The starting design was a 76-residue minibinder that lay along a strand of its target, a DP-EP family protein from Gilvimarinus.

Target sequence: MAKKTQNYELVVPKGGAQIVSIELSPQLPEKGSAQVWPMNGVGKKKSFQNITVAFDPESDADDRRYEKAVLVFHLKTDDKKGQWRFIEDGLIYAPGKGDTLHDIETRVAQDGCELVLTIHNFDDSNEDVDFSFVAMYRDNKSGEATIYTSADPGVRVGRPPG

Starting binder: EISEELRALLRQFERAKTREEKAKFLRELQRLMNSNEGFEFEERGNEIRIRGPPEFSDILESLFRFFVYFFFRRRR

Co-folded model of the target and the binder:
């Protein structure tokens, strides 16, 4: 049976804002291949692999000025063998997308255990932007640290067709 | 009017020192907003959705920032 990717869609209310808190489970590569890093809402059991953030197509300039989605990612890890931490911006843009970077703010906090991603809707010509997660894994035994990225875009920002 | 009531709740929210106190003011805020046309406040555990008329956006932005910092991020 082909494994189906579960997508979590956030539709920001017109002229409003939405906050969601998410646990992110980083994964070591398998045989050198990057893996999808699954997610779940804090306190929720349902797993998903992608988040889509969409803004209301009827928003006007006054609405867009204040519209935003805030995603708070908490690393959900088993620290027995090593420790994961977000580094730098915590995200990278997926190849071939994302030239509206002024709508995107990131903050890595709590010693790298938390990533706050803020997505604005300032530009009415905003194109889809995809992100992959970036985190460092430090092996407890050797002390060696390696930077990994998630396999697929974890977050997609788009505007519904108007 | 509702602008003054929202500002008063924001100040009370800022002064509250415990999560219990902040939760009380969150419930008061929800009641206020949902009783006024053009406002929407929905809370579902790991998620808050908020909307209001554009002229209230600065106040709502301030409240939104406090929700992020006090309810959705870890604190030490």

Every structure and outcome here was computed, and none was measured.

The binder's second strand paired with the target's strand, with backbone hydrogen bonds from binder N46, I48 and I50 to target S21, I19 and A17. Its third helix laid F64, V68 and F72 against a nonpolar patch around target I19 and V70, while binder E61 formed a salt bridge with target K68. The binder's arginine-rich tail reached target Q110 and E114. Each variant was made from the best design so far, called the parent, and compared with it. Edited positions always belong to the binder.

The first variant changed G to N at position 52 and Y to E at position 69. Loop residue G52 had grazed target G15, and helix residue Y69 had grazed target R107. As far as binding the target went, the pair was predicted to be detrimental, and it was dropped. No reliable pose emerged. Glycine can adopt backbone angles that other residues find costly, but either edit could have been responsible.

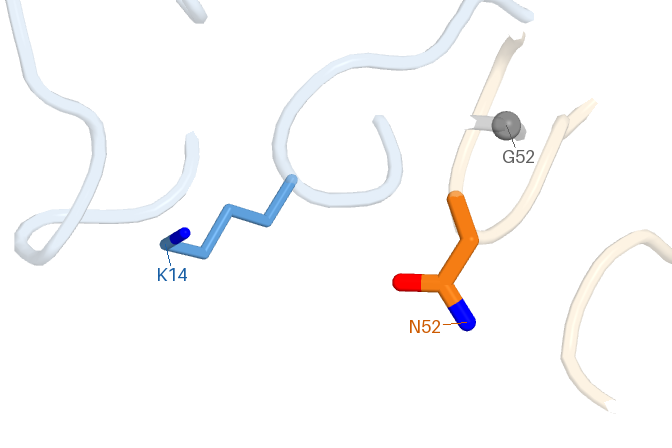
G to N at position 52 near target K14, with the variant laid onto the parent's pose and the old side chain gray, the new one orange and target residues blue. Throughout, dashed lines are the polar contacts of just the one model drawn; the text follows the consensus of the predictions, so the two can differ.

Next came S to H at position 57, in the third helix, where serine had rested against target Y66. The change helped predicted binding, and this variant became the parent. Histidine kept the Y66 contact and added a hydrogen bond to the backbone of target G15. Its longer, polar ring probably suited a site offering both an aromatic neighbor and exposed backbone.

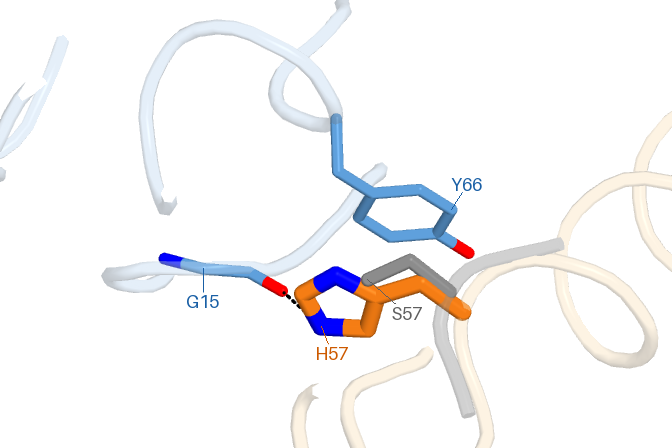
S to H at position 57, with target G15 and Y66.

One variant combined N to H at position 46 with H to Y at position 57. N46 had hydrogen-bonded to target S21 and touched V42 and K44, while H57 had bridged target G15 and Y66. The computed effect on binding was strongly negative, so the parent stayed. The complex could not be modelled with confidence. Both replacements were bulkier, so crowding at either site was plausible.

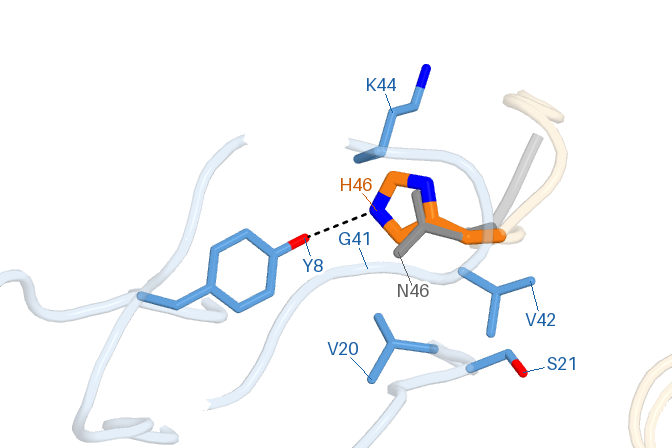
N to H at position 46, with target Y8, V20, S21, G41, V42 and K44.

On the pairing strand, E to Y at position 47 replaced a side chain that had hydrogen-bonded to target Y8 and Q18. Per the model, this probably impaired recognition of the target, and it was not kept. Tyrosine lay against target V20 but made neither bond, and binder N46 lost its bond to the backbone of target S21. A nonpolar contact apparently did not make up for the carboxylate's polar ones.

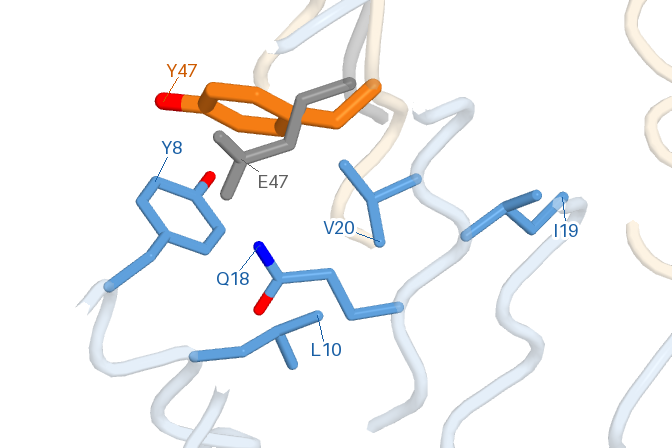
E to Y at position 47, with target Y8, L10, Q18, I19 and V20.

Three edits then came together: L to I at position 29, R to T at position 49 and E to D at position 61. L29 had made no lasting target contact, R49 had lain against target P13 and Q18, and E61 had paired with target K68. Predicted affinity improved, and all three were carried forward. I29 remained off the interface. T49 kept both contacts and hydrogen-bonded to target Q18, which binder E47 released. D61 kept the salt bridge and also touched target Y66, which gained a hydrogen bond from the backbone of binder I50. Threonine favors strands, and the shorter side chains may have allowed a closer fit, though no edit could be credited alone.

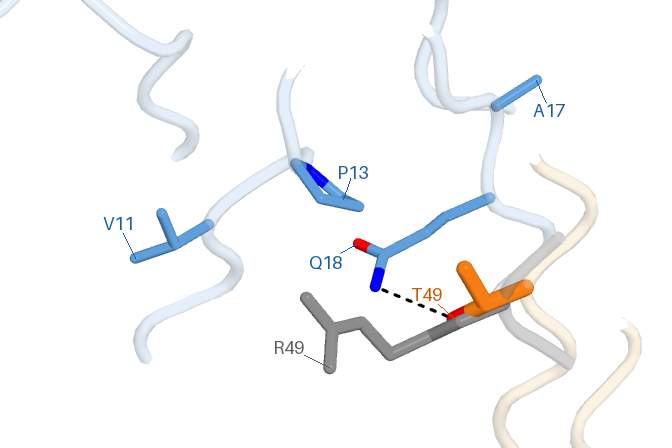
R to T at position 49, with target V11, P13, A17 and Q18.

Another variant paired G to V at position 52 with R to Q at position 76. G52 had by now formed a backbone hydrogen bond with target G15, and the terminal R76 had only brushed target Q110. The predicted outcome for engagement of the target was a large loss, and the parent was retained. No dependable pose was found. A branched side chain may have strained the loop at 52, although the tail edit was not ruled out.

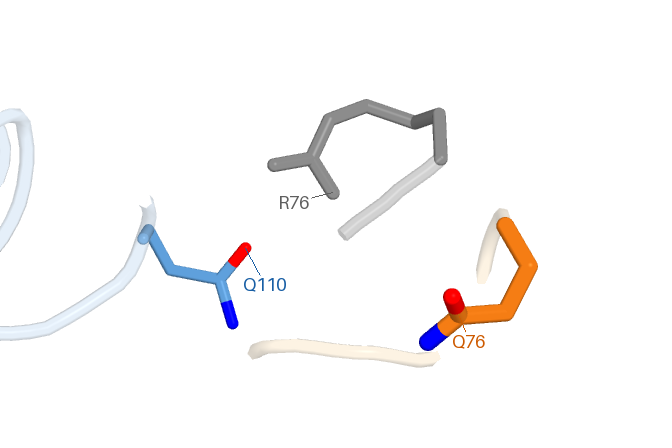
R to Q at position 76, with target Q110.

I to L at position 59 altered a residue of the third helix that had no consistent target contact. For modelled binding, the edit was detrimental and was discarded. Leucine did not reach the target either, yet binder R51 lost contact with target P13, and binder F64 with target Q18. Altered packing within the binder may have shifted the interface, but the contacts gave no direct explanation.

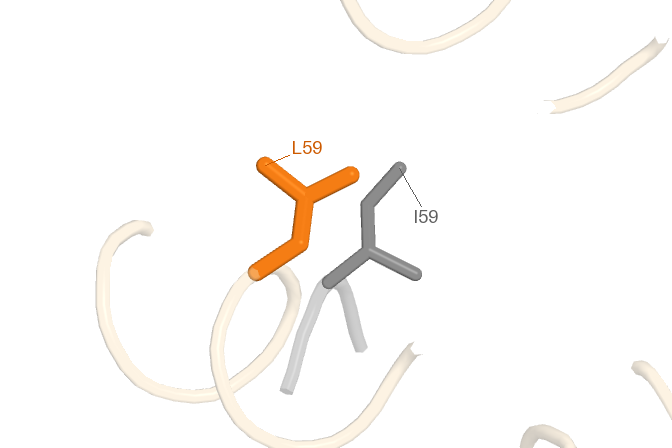
I to L at position 59, with no target residue close enough to draw.

F to I at position 72 was then tried with R to Q at position 76. F72 had leaned on target E114, and R76 had skimmed target Q110. The change was predicted to help binding, and both edits entered the parent. I72 settled against target Q110 and V116, while Q76 still made only glancing contact. A compact aliphatic group plausibly suited the valine better than a ring had suited the glutamate. Since Q76 was tolerated here, suspicion for the earlier loss fell more on V52.

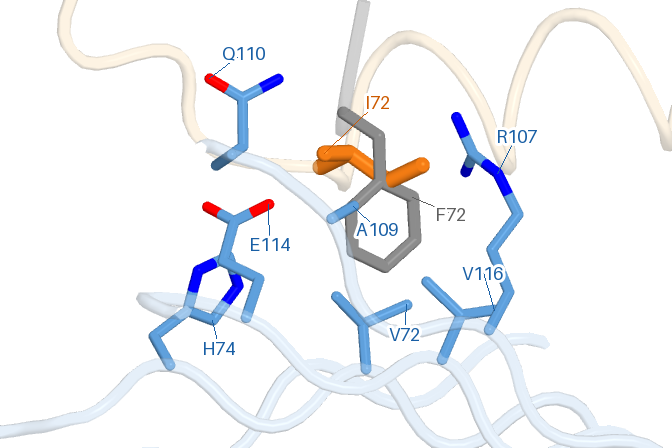
F to I at position 72, with target V72, H74, R107, A109, Q110, E114 and V116.

G to V at position 52 was also combined with L to G at position 60. G52 had bonded to the backbone of target G15, and L60 had packed against target Y66. The expected effect on binding was negative, and neither edit was kept. V52 lost the G15 bond and touched Y66, while G60 scarcely reached target K68. Binder D61 lost its Y66 contact and salt bridge and came near the like-charged target E105. Glycine removes packing surface and destabilizes helices, so both edits may have contributed to the rearrangement.

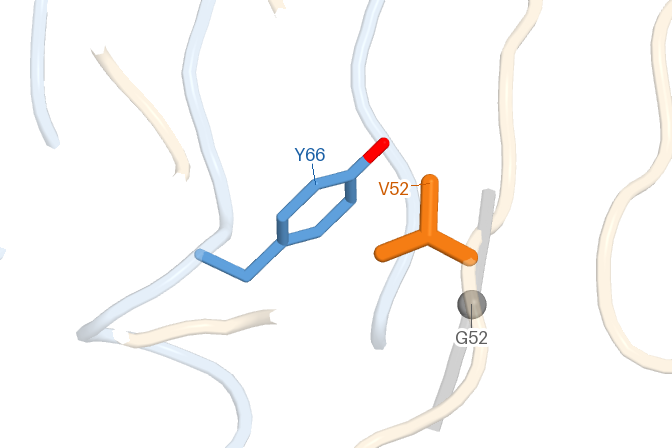
G to V at position 52 beside target Y66, with the old binder laid onto the new pose.

The next variant made N to P at position 46 and F to V at position 64. N46 had hydrogen-bonded to target Y8 and S21, and F64 had covered target A17, Q18, I19, K68 and V70. According to the model, the pair probably enhanced recognition of the target, and it gave the new parent. P46 kept the backbone bond with S21 and nestled against target V20, G41 and K44. V64 touched only target I19 and Y66, while binder E47 gained packing on target Y8 and L10, and binder I48 on target I19. Proline may have stiffened the loop, or the smaller valine may have let the strand settle.

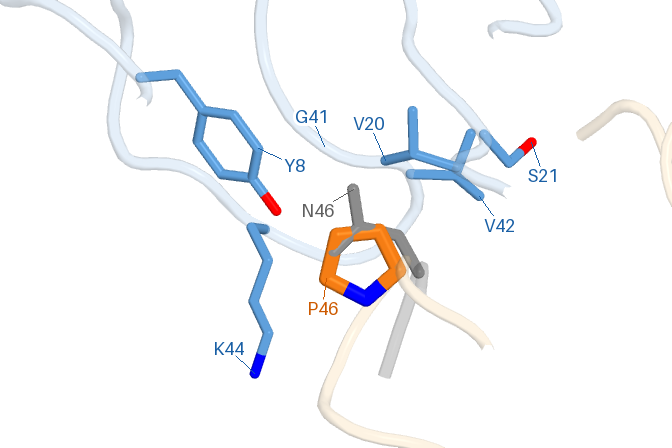
N to P at position 46, with target Y8, V20, S21, G41, V42 and K44.

A further variant joined P to N at position 46, T to Q at position 49 and L to M at position 60. P46 had sat against target V20, G41 and K44, T49 had bonded to target Q18, and L60 had rested on target Y66. Predicted affinity was compromised, leaving the parent in place. N46 regained its bonds to target Y8 and S21, and Q49 still bonded to Q18. However, M60 hardly touched Y66, and the backbone of binder I50 lost its bond to that tyrosine. A looser hold on Y66 was one possible cause.

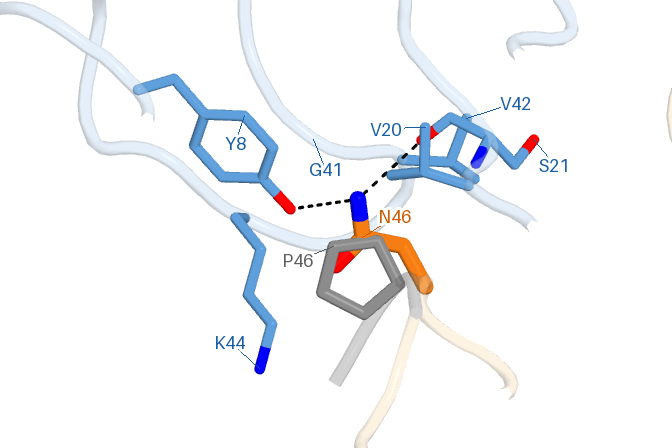
P to N at position 46, with target Y8, V20, S21, G41, V42 and K44.

I to N at position 50 and R to Q at position 51 changed adjacent strand residues. I50 had bonded through its backbone to target A17 and Y66 and touched I19, while R51 had lain along target P13, G15 and G16. The computed outcome for target engagement was a large loss, and the edits were dropped. There was no trustworthy pose to inspect. Asparagine is polar and a poor strand former, so it may have undermined the pairing, though the loss of arginine could also have mattered.

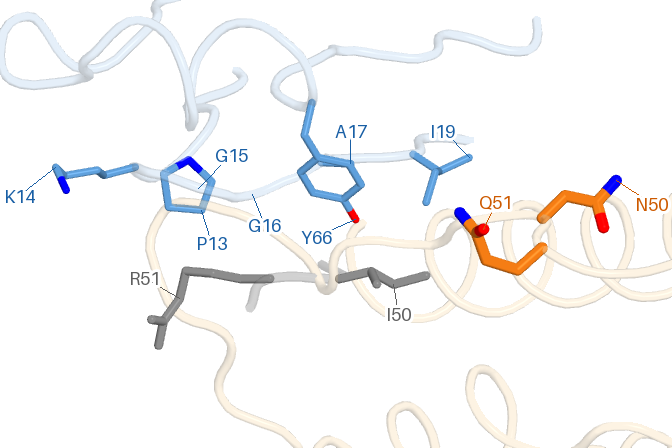
I to N at position 50 and R to Q at position 51, laid onto the parent's pose, with target P13 through A17, I19 and Y66.

In the third helix, H to Q at position 57 accompanied V to F at position 64. Both old residues had touched target Y66, and V64 had also met target I19. For predicted binding, the pair was highly detrimental, and the parent stood. The variant could not be placed with confidence. Earlier parents had accommodated F64, so the cause may have been the lost histidine ring or an interface that no longer had room for phenylalanine.

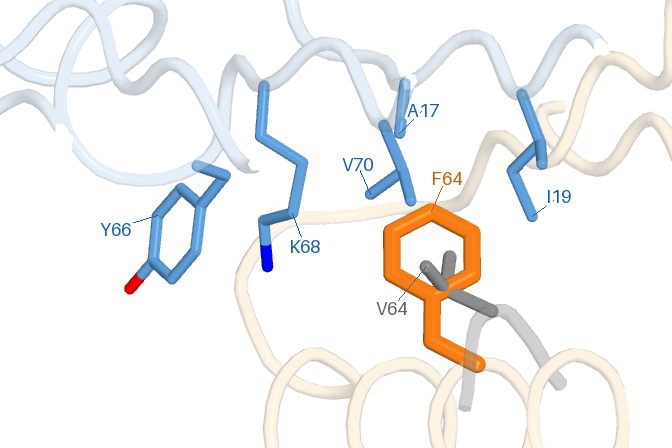
V to F at position 64, with target A17, I19, Y66, K68 and V70.

P to N at position 46 was then made alone, removing the ring that lay against target V20, G41 and K44. The change was about neutral for predicted binding, and proline stayed. Asparagine kept the backbone bond with target S21, added a side-chain bond there and touched target G41 and V42. This near tie suggested that V64 had supplied most of the gain when it arrived with P46, and that Q49 or M60 had caused the loss in the triple variant containing N46.

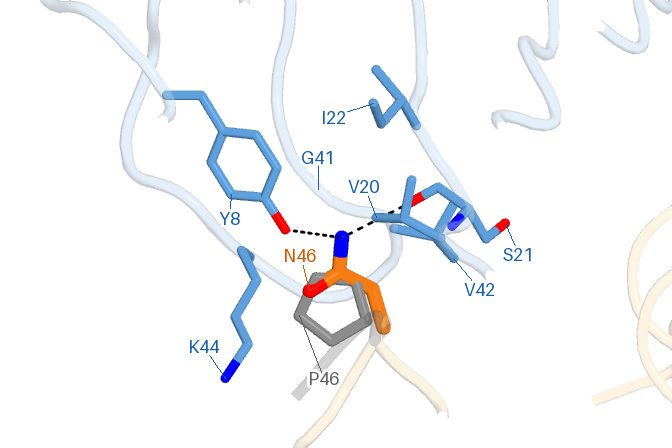
P to N at position 46, with target Y8, V20, S21, I22, G41, V42 and K44.

F to L at position 71 replaced a helix residue that had pressed on target I19, V20, S21 and V72. The modelled effect on binding was positive, and leucine was carried forward. L71 only skimmed target I19, S21, V72 and H74. Binder F67 regained contact with target I19, although binder V64 lost it and binder G52 lost its bond to target G15. The contacts did not readily explain the gain, but the smaller side chain may have eased crowding.

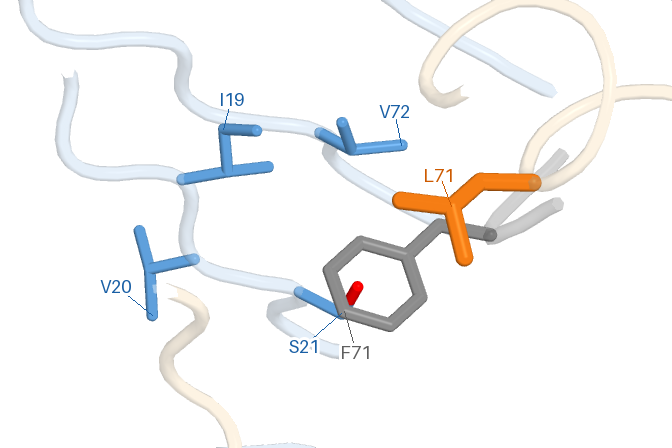
F to L at position 71, with target I19, V20, S21 and V72.

I to K at position 50 changed a residue whose backbone had bonded to target A17 and Y66. Per the model, it probably impaired recognition severely, and it was rejected. K50 kept the A17 bond but lost the one to Y66, and a new salt bridge between binder R75 and target E23 did not compensate. As with asparagine, a polar side chain probably fitted badly where isoleucine had supported the strand beside a nonpolar patch.

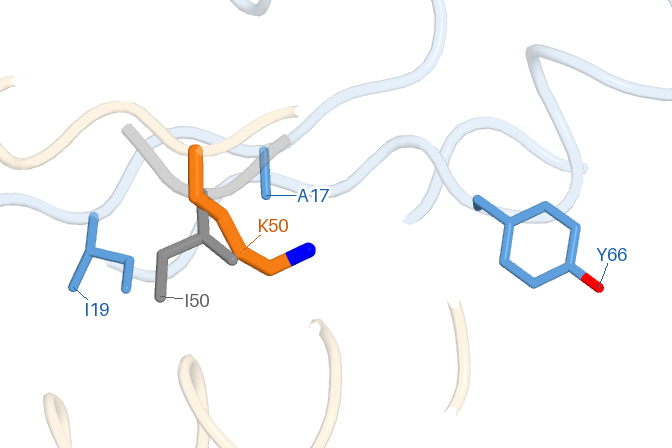
I to K at position 50, with target A17, I19 and Y66.

In the tail, R to A at position 75 removed a charge that had no stable target partner. Predicted affinity was essentially unaltered, and the parent kept its arginine. Alanine made no lasting contact either, consistent with a position that contributed little to the interface.

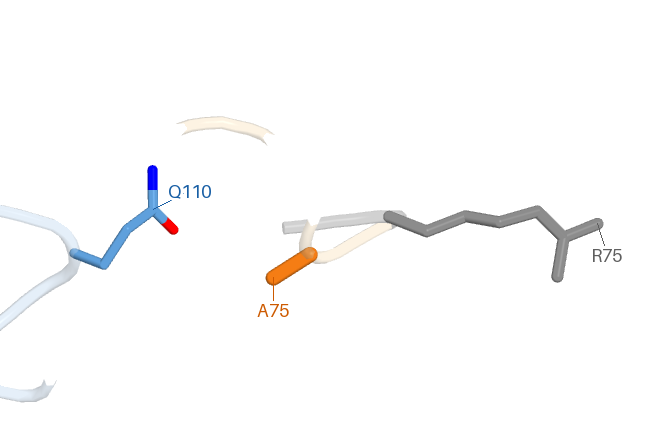
R to A at position 75, with target Q110.

A to E at position 23 was paired with L to F at position 71. A23, in the second helix, had made no regular target contact, and L71 had lightly touched target I19, S21, V72 and H74. The predicted outcome for engagement was a loss, so neither edit was adopted. Binder E23 stayed off the interface, F71 again pressed on target I19, S21 and V72, and binder G52 recovered its bond to target G15. This agreed with the earlier preference for leucine despite its lighter contacts, though the glutamate may have contributed.

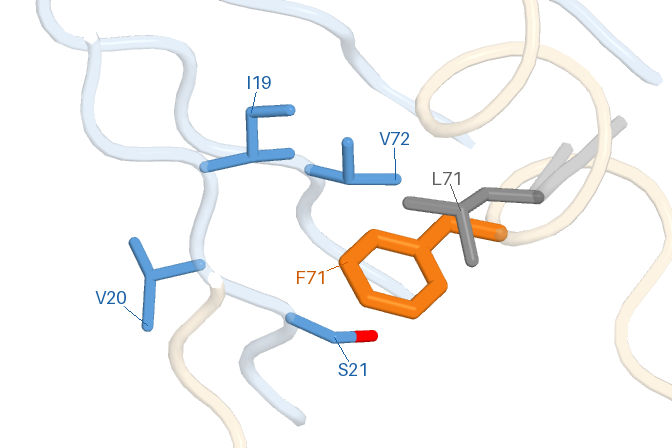
L to F at position 71, with target I19, V20, S21 and V72.

E to P at position 47 came with R to H at position 74. E47 had bonded to target Y8 and Q18 and touched L10 and V20, while R74 had held target Q110 through packing and a backbone bond. As far as predicted binding went, the pair was very detrimental, and it was not kept. The binder's new H74 still bonded to Q110. P47 touched L10 and Q18 without hydrogen bonds, and neighboring binder P46 lost its hold on target S21, G41 and K44. Proline lacks an amide hydrogen and restricts the backbone, so it probably disrupted this end of the strand, though it was not tested alone.

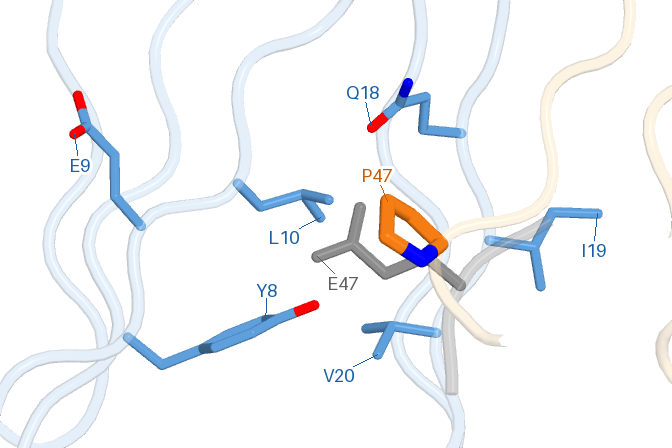
E to P at position 47, with target Y8, E9, L10, Q18, I19 and V20.

The best design overall was the parent that arose from F to L at position 71. It also carried I29, P46, T49, H57, D61, V64, I72 and Q76. It was predicted to bind far better than the starting design, with a confidently modelled interface.

Final binder: EISEELRALLRQFERAKTREEKAKFLREIQRLMNSNEGFEFEERGPEITIRGPPEFHDILDSLVRFFVYFLIRRRQ

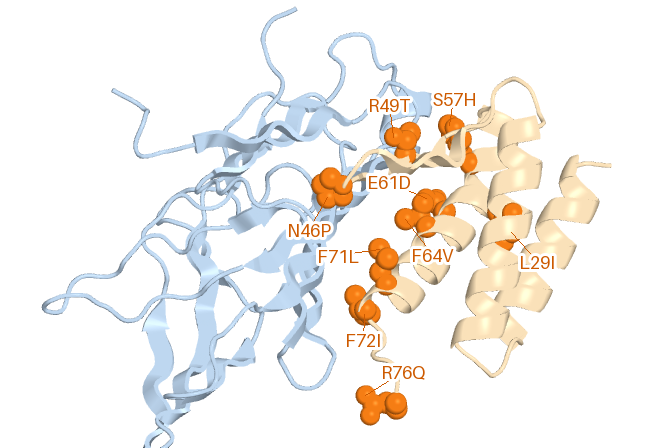
The whole final complex, with the target pale blue, the binder pale orange and side chains that differ from the start as orange spheres.

The predictions favored a binder that paired its backbone with target A17, I19 and S21 through positions 50, 48 and 46. Along that strand, they favored isoleucine at 50 and glutamate at 47, which bonded to target Y8 and Q18. Threonine at 49 also bonded to Q18, and position 46 accepted proline or asparagine. Target Y66 gathered binder H57, L60 and D61, with the aspartate also pairing with target K68. Further along the helix, binder F67, V68 and I72 covered target I19, V70 and V116, and binder R74 held target Q110. Modest aliphatic side chains were preferred to phenylalanine at 71 and, less certainly, at 64 and 72.

The predictions argued against lysine at 50, tyrosine at 47 and leucine at 59, even though that last position lay off the interface. On the weaker evidence of combined edits, they also argued against asparagine at 50, proline at 47, and replacing G52, H57 or L60.